# A nanobody against acyl carrier protein

Our target is an acyl carrier protein from the Terrabacteria group, a small, acidic protein that carries growing chains during fatty acid synthesis. The site we are looking at is mostly helical, a hydrophobic patch bordered by carboxylates.

Here is the target: MADAVFEKVRKIIVEQLGVEDDEVTLESSFIDDLGADSLDIVELIMALEEEFDIEIPDSEAEKISTVGDAVEYIKNNS

And here is the starting nanobody: AVQLQASGGGFVQPGGSLRLSCAASGFTVSDASMGWFRQAPGKEREFVSYISAGDGRTYYEDSVKGRFTISRDNSKNTVYLQMNSLRAEDTATYYCAARVKSPRTPRGELYWGQGTQVTVSS

Modelled complex:
């Protein structure tokens, strides 16, 4: 079953990083698998905060390595 | 050729202020996502502040919020970091970075300046 949070997160990742839809899975690492650089990570966090109207403190952002980490955080804090 | 020239560092007492400048050539600063990073001895380079291409949205690392302000001056093609209420833990080499798009890299490529030293000590 499609997960609405995951689908929104995937759309943001595809747009920001220029990757294909099928490259984005819950196990995908932003840096190692999707090629995000230091500015990409900042921009992704900003986009997620805006899309879901949440705040992601630096201490929590440090724990977000994979797409699944981001989806889980959003579900727990939105 | 893309170049970033960071300047404005120096020695300052705790509670003092400095303004860093990142002068750009080879691209227009309003067309690039730009940011400041810093690296203290023995530590990894860490994010400080960001300003987006176009609309100029800003973002700050938690420990500098309310003390640092990133801005840009399109007429001088320069990005600034105004640092107020400086603390000993702000001591680091500060680097500016830009993600610059080109026909060869339409998604953009990350460029770094050489860094400027900020030392906060009594």
């Amino acid at each position: 079953m499609a997960d609405a949070v995951f689908e929104k997160v995937r759309k943001i990742i595809v747009e920001q990083l220029g990757v294909e839809d099928d490259e984005v899975t819950l196990e995908s690492s932003f840096i190692d698998d999707l090629g995000a650089d230091s500015l990409d990570i900042v921009e992704l966090i900003m986009a997620l905060e805006e899309e879901f109207d949440i705040e992601i403190p630096d201490s929590e952002a440090e724990k977000i390595s994979t797409v699944g980490d981001a989806v889980e955080y959003i579900k727990n804090n939105s | 050729a893309v170049q970033l020239q960071a300047s404005g560092g120096g020695f300052v007492q705790p509670g003092g202020s400095l303004r860093l400048s990142c002068a750009a050539s080879g691209f227009t600063v309003s067309d690039a996502s730009m940011g400041w990073f810093r690296q203290a001895p023995g530590k990894e380079r860490e994010f400080v502040s960001y300003i987006s291409a176009g609309d100029g949205r800003t973002y700050y690392e938690d420990s500098v919020k309310g003390r640092f302000t990133i801005s840009r001056d399109n007429s001088k093609n320069t990005v600034y970091l105004q640092m107020n209420s400086l603390r000993a833990e702000d001591t680091a080499t500060y680097y500016c970075a830009a993600r610059v798009k080109s026909p060869r890299t339409p998604r953009g490529e990350l460029y770094w300046g050489q860094g400027t030293q900020v030392t906060v000590s009594s």

Numbering runs sequentially along each chain, with no antibody scheme. Every structure and binding effect we discuss is computed, not measured.

On the target, Leu39, Val42 and Met46 form the patch, with Asp37, Asp40, Glu43, Glu49 and Asp58 around it. Each trial makes one mutation in the running best binder and is compared with it.

## CDR1 beside the target's Glu43

We begin with S33M. The binder's Ser33, in CDR1, hydrogen bonds to the target's Glu43. With this mutation, interaction with the target is predicted to be disfavoured. No reliable pose emerges, so we have no contacts to explain why.

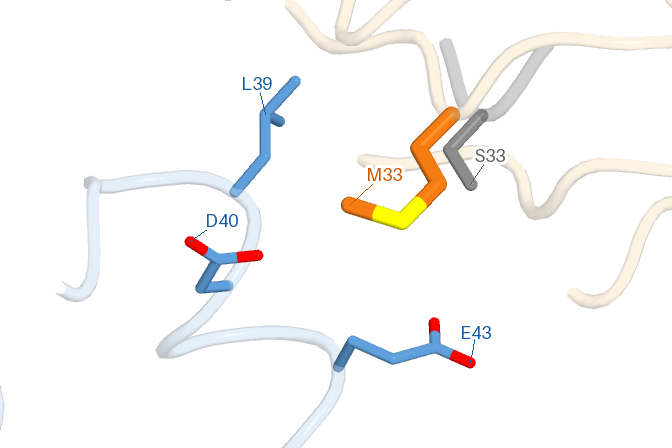
S33M, with the old side chain in gray, the new one in orange, and the target's Leu39, Asp40 and Glu43 in blue. In every panel, a dashed line is a polar contact in that particular model; the text follows the consensus of the predictions, so the two can differ.

Next, S33K replaces that same hydrogen-bonding serine with a long, positive side chain. This form is modelled to grip the target less tightly. The lysine lies against the target's Glu43 and forms a salt bridge with it, but the binder's Arg57 loses contact with the target's Met46. Perhaps the new ion pair does not repay that disturbance.

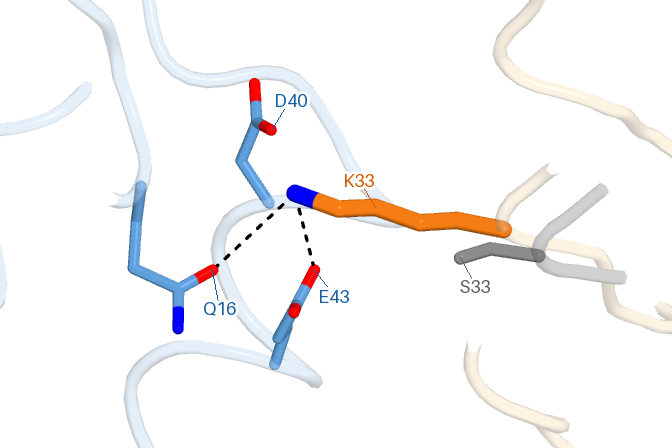
S33K beside the target's Gln16, Asp40 and Glu43.

S33I trades the serine's hydroxyl, and its bond to the target's Glu43, for a branched hydrocarbon. We expect this variant to bind less tightly than the running best. Its pose is too uncertain to interpret, and we keep the starting design.

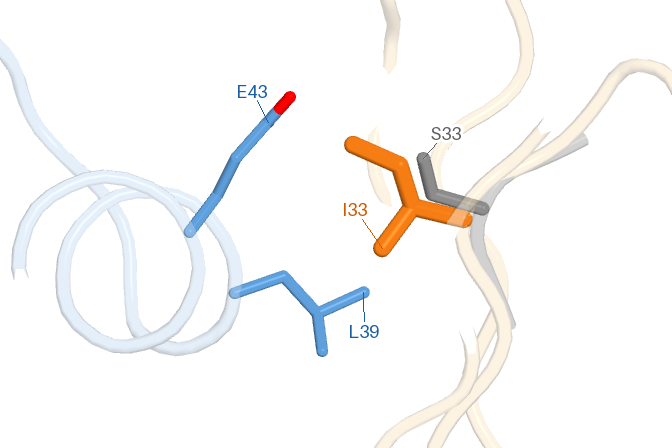
S33I beside the target's Leu39 and Glu43.

## CDR2 and CDR3 along the acidic border

Now take Y59K, in CDR2, where the binder's tyrosine rests on the target's Met46. The predicted affinity improves. Lys59 touches the target's Val42 and Met46 and forms a salt bridge with Glu49. Lysine probably suits this boundary because its carbon stem can cover the patch while its charged tip reaches the border. We carry Y59K forward.

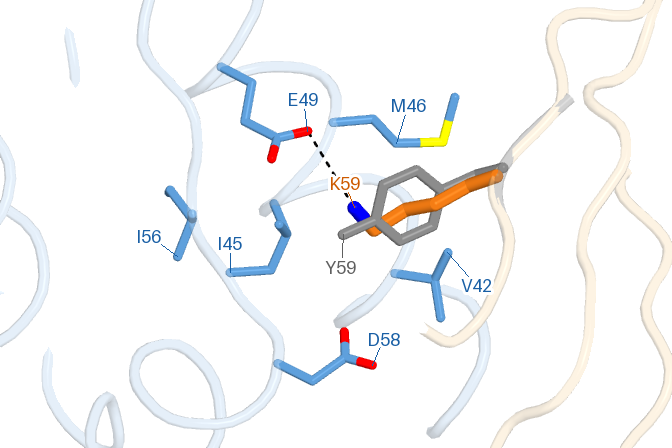
Y59K among the target's Val42, Met46, Glu49 and their neighbours.

R99K, in CDR3, changes an arginine that pairs with the target's Asp37 and Asp40. In its presence, computed binding appears enhanced. Lys99 keeps both salt bridges and also nestles against Asp37, although the binder's Arg107 loses its own bridge to Asp40. Since the charge is unchanged, the likely explanation is that the compact amine fits these carboxylates better. R99K joins the running best.

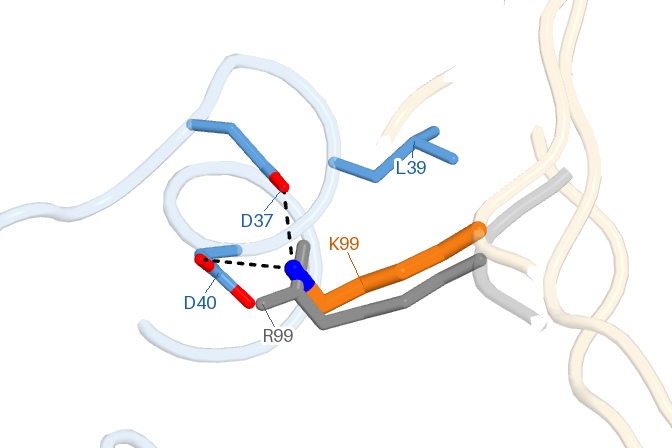
R99K with the target's Asp37, Leu39 and Asp40.

Next door, A98G removes a methyl group from a residue that only grazes the target's Leu39. In the prediction, it performs on par with the running best. Gly98 is just as peripheral, and the binder's Arg107 regains its bridge to the target's Asp40 without evident benefit. Ala98 stays.

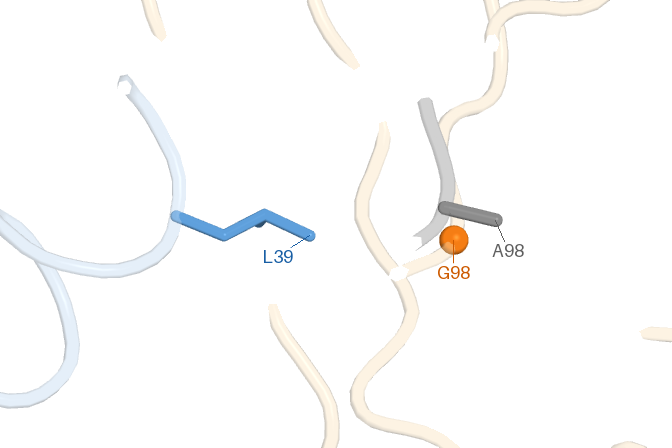
A98G near the target's Leu39.

## The hydrophobic patch and its flanks

Consider Y50K. The binder's Tyr50, in CDR2, lies across the target's Leu39, Val42, Glu43 and Met46, and hydrogen bonds to Glu43. Here, interaction is predicted to be strongly disfavoured. Lys50 still reaches the hydrophobic residues and even forms a salt bridge with Glu43, but a flexible chain seems a poor substitute for a broad, rigid ring.

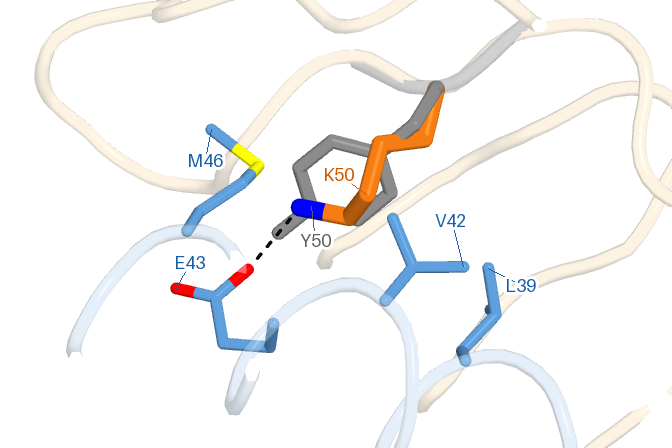
Y50K with the target's Leu39, Val42, Glu43 and Met46.

R57N shortens a CDR2 arginine that leans on the target's Met46 and pairs with its Glu50. This form is modelled to grip about as tightly as before. Asn57 loses the salt bridge and hardly reaches Met46, while the binder's Arg107 again pairs with the target's Asp40. Either the lost contacts matter little or that gain offsets them. We keep Arg57.

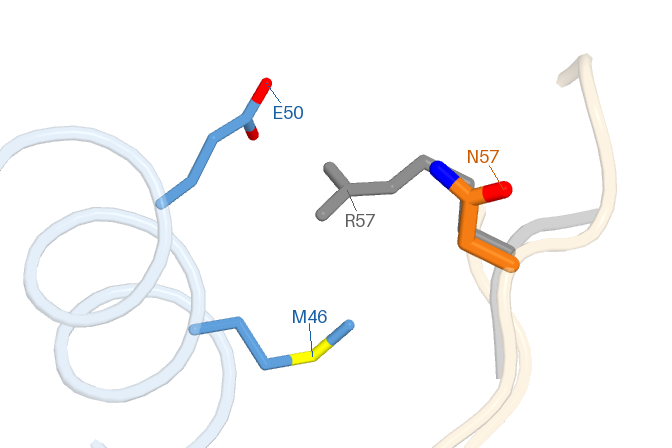
R57N near the target's Met46 and Glu50.

Y50A cuts the tyrosine that spans the patch and bonds to the target's Glu43 down to a methyl group. This variant is expected to bind less tightly than the running best. Ala50 only brushes the target's Leu39 and Val42. Elsewhere on the binder, Ser33 settles against the target's Glu43, Lys59 reaches the target's Ile45 and Ile56 backbone, and Asp62 loses a backbone hydrogen bond to the target's Asp58. These adjustments apparently cannot replace the ring.

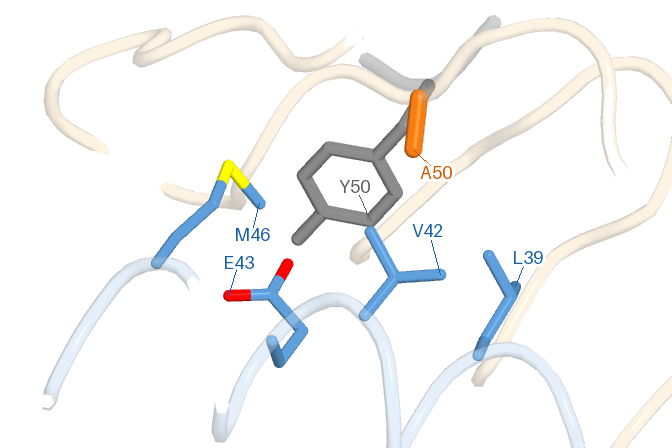
Y50A with the target's Leu39, Val42, Glu43 and Met46.

Out on the flank, R107K changes a CDR3 arginine that touches the target's Leu17 and Gly18 and hydrogen bonds to the Leu17 backbone. The predicted affinity holds steady. Lys107 makes only a glancing contact with Leu17, which suggests that this edge contributes little. Arg107 remains.

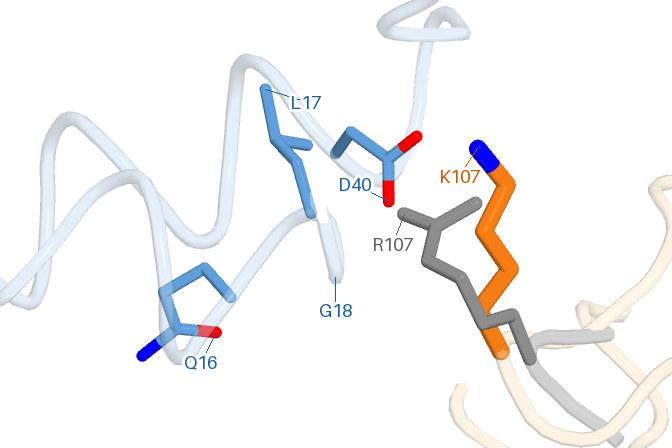
R107K near the target's Gln16, Leu17, Gly18 and Asp40.

G35N adds a side chain in CDR1, where glycine has only faint contact with the target's Leu39. With it present, computed binding appears greatly diminished. The complex cannot be placed with confidence, so contacts give us no answer, though there may simply be no room for asparagine. We keep the glycine.

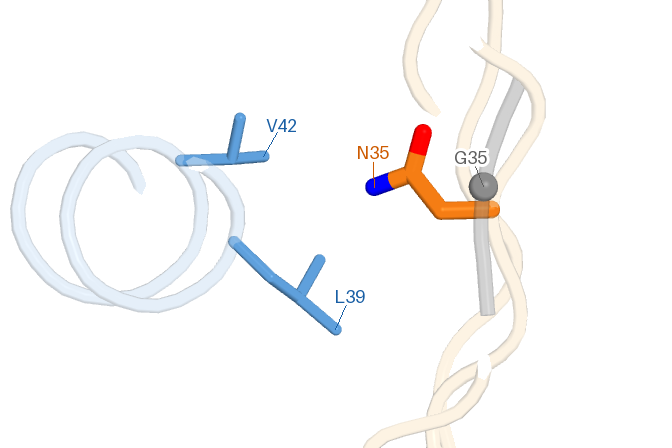
G35N near the target's Leu39 and Val42.

One position earlier, M34W enlarges a methionine that also scarcely meets the target's Leu39. It is predicted to perform about as well as the running best. Trp34 gains no further contact, probably because this side chain faces away from the target. Met34 stays.

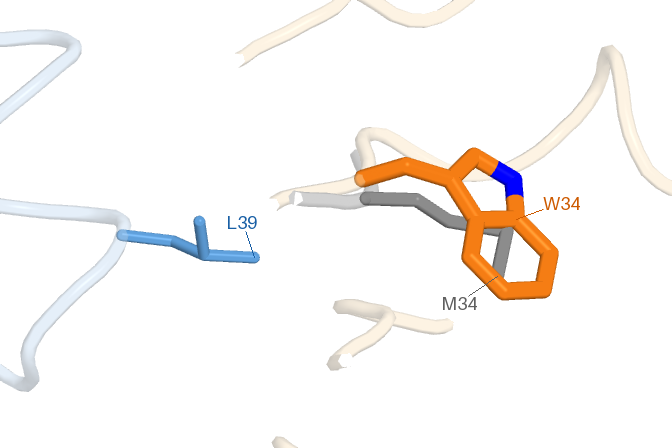
M34W near the target's Leu39.

Y50P puts proline in place of the tyrosine that covers the patch and bonds to the target's Glu43. Interaction is predicted to be heavily disfavoured. Pro50 retains the target's Val42 and Met46 but loses Leu39 and Glu43. The binder's Ser52 now bonds to that glutamate, its Phe47 meets the target's Asp58, and its Arg57 leaves Met46. Beyond the lost coverage, proline may distort the binder's strand. We keep Tyr50.

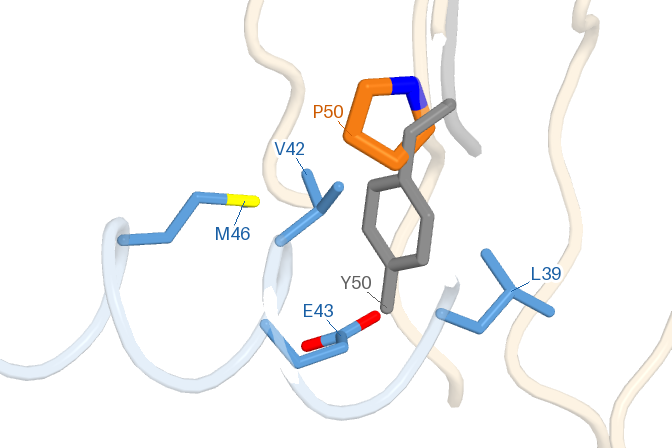
Y50P with the target's Leu39, Val42, Glu43 and Met46.

## Along the helix from the target's Asp37 to Glu49

L110E introduces a negative charge in CDR3, where leucine sits against the target's Asp37 and Leu39. This form is modelled to hold the target about as tightly as the running best. Glu110 keeps those contacts, adds the target's Ser38, and hydrogen bonds to the backbone of Ser38 and Leu39. Repulsion from nearby Asp37 plausibly cancels the gain. Leu110 stays.

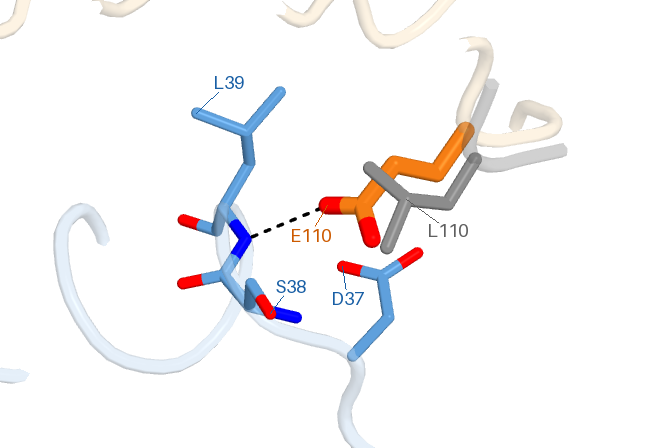
L110E with the target's Asp37, Ser38 and Leu39.

We return to S33M, again giving up the serine's hydrogen bond to the target's Glu43, now in a binder carrying Lys59 and Lys99. The variant is expected to bind more tightly than the running best. Met33 lies against the target's Leu39 and Glu43, and the binder's Arg57 gains a salt bridge to that glutamate.

Notice that this same mutation lost earlier. The two lysines may settle the binder into a pose that accommodates methionine, though we cannot separate their roles. We carry S33M forward.

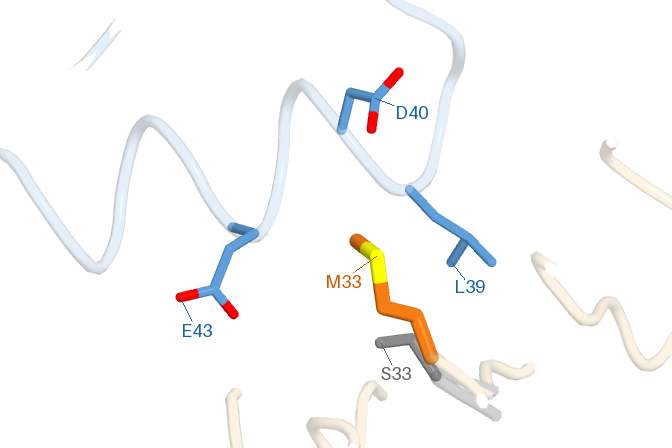
S33M beside the target's Leu39, Asp40 and Glu43.

K99R restores arginine where the binder's lysine both touches and pairs with the target's Asp37 and Asp40. The predicted affinity declines sharply. Arg99 keeps both salt bridges but loses the close fit against Asp37, while the binder's Arg107 regains contact with the target's Leu17 and Asp40. Both directions of this swap point to fit at Asp37, although the contacts hardly explain so large a drop. Lys99 stays.

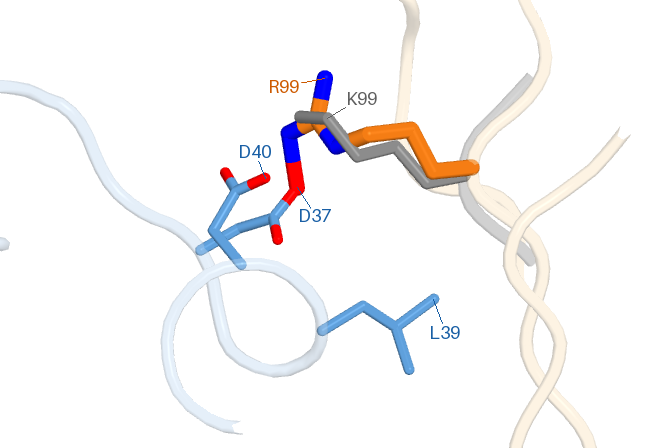
K99R with the target's Asp37, Leu39 and Asp40.

K59R makes the same exchange in CDR2, where lysine covers the target's Val42 and Met46 and pairs with Glu49. In the prediction, it performs on par with the running best. Arg59 keeps those contacts and adds a salt bridge to the target's Asp58 and a hydrogen bond to its Ile56 backbone. A long cation reaching Glu49 seems to be enough, and we keep Lys59.

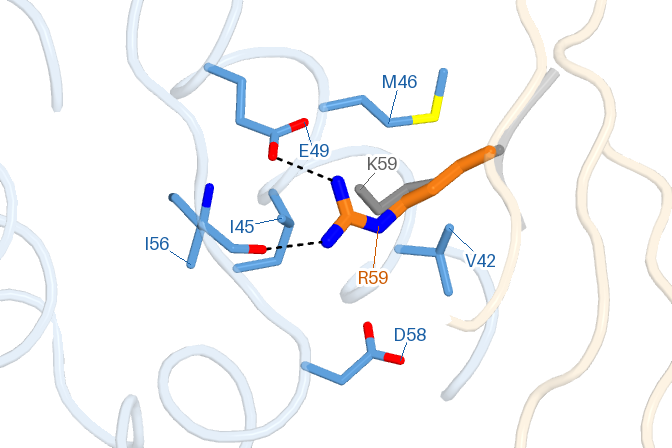
K59R among the target's Val42, Met46, Glu49, Ile56 and Asp58.

## The interface as a whole

The best design of the series carries S33M, Y59K and R99K. It is predicted to bind far better than the start, with a confidently modelled interface.

Here is its sequence: AVQLQASGGGFVQPGGSLRLSCAASGFTVSDAMMGWFRQAPGKEREFVSYISAGDGRTKYEDSVKGRFTISRDNSKNTVYLQMNSLRAEDTATYYCAAKVKSPRTPRGELYWGQGTQVTVSS

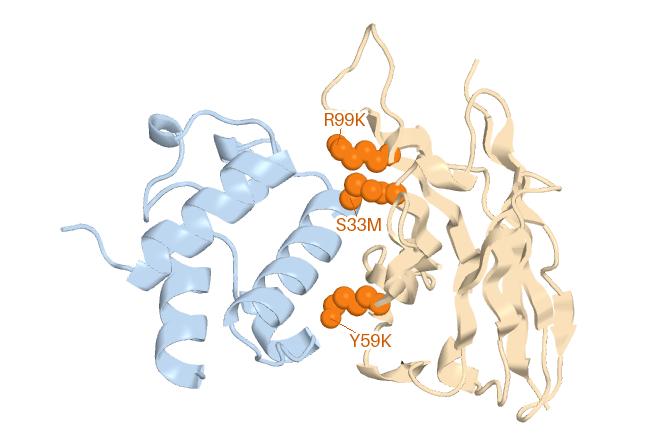
The final complex, with the target in pale blue, the binder in pale orange, and side chains that differ from the start as orange spheres.

So what does this target want? At the centre, the predictions favour the binder's Tyr50, with its ring across the hydrophobic patch and a hydrogen bond to the target's Glu43. The binder's framework residues Phe37 and Phe47 also cover the patch, and its Asp62 meets the target's Asp58, but no trial tests them.

At the border, they favour well-placed positive charges on the binder: lysine or arginine at 59 for the target's Glu49, and lysine over arginine at 99 for its Asp37 and Asp40. Methionine at 33 is favoured with both lysines present, but not in the starting design. Binder positions 34, 57, 98, 107 and 110 tolerate the one substitution tried at each.

The predictions argue against replacing Tyr50 or putting asparagine at Gly35. They also warn against adding salt bridges for their own sake: even on this acidic surface, a positive charge appears to help only when the side chain carrying it fits.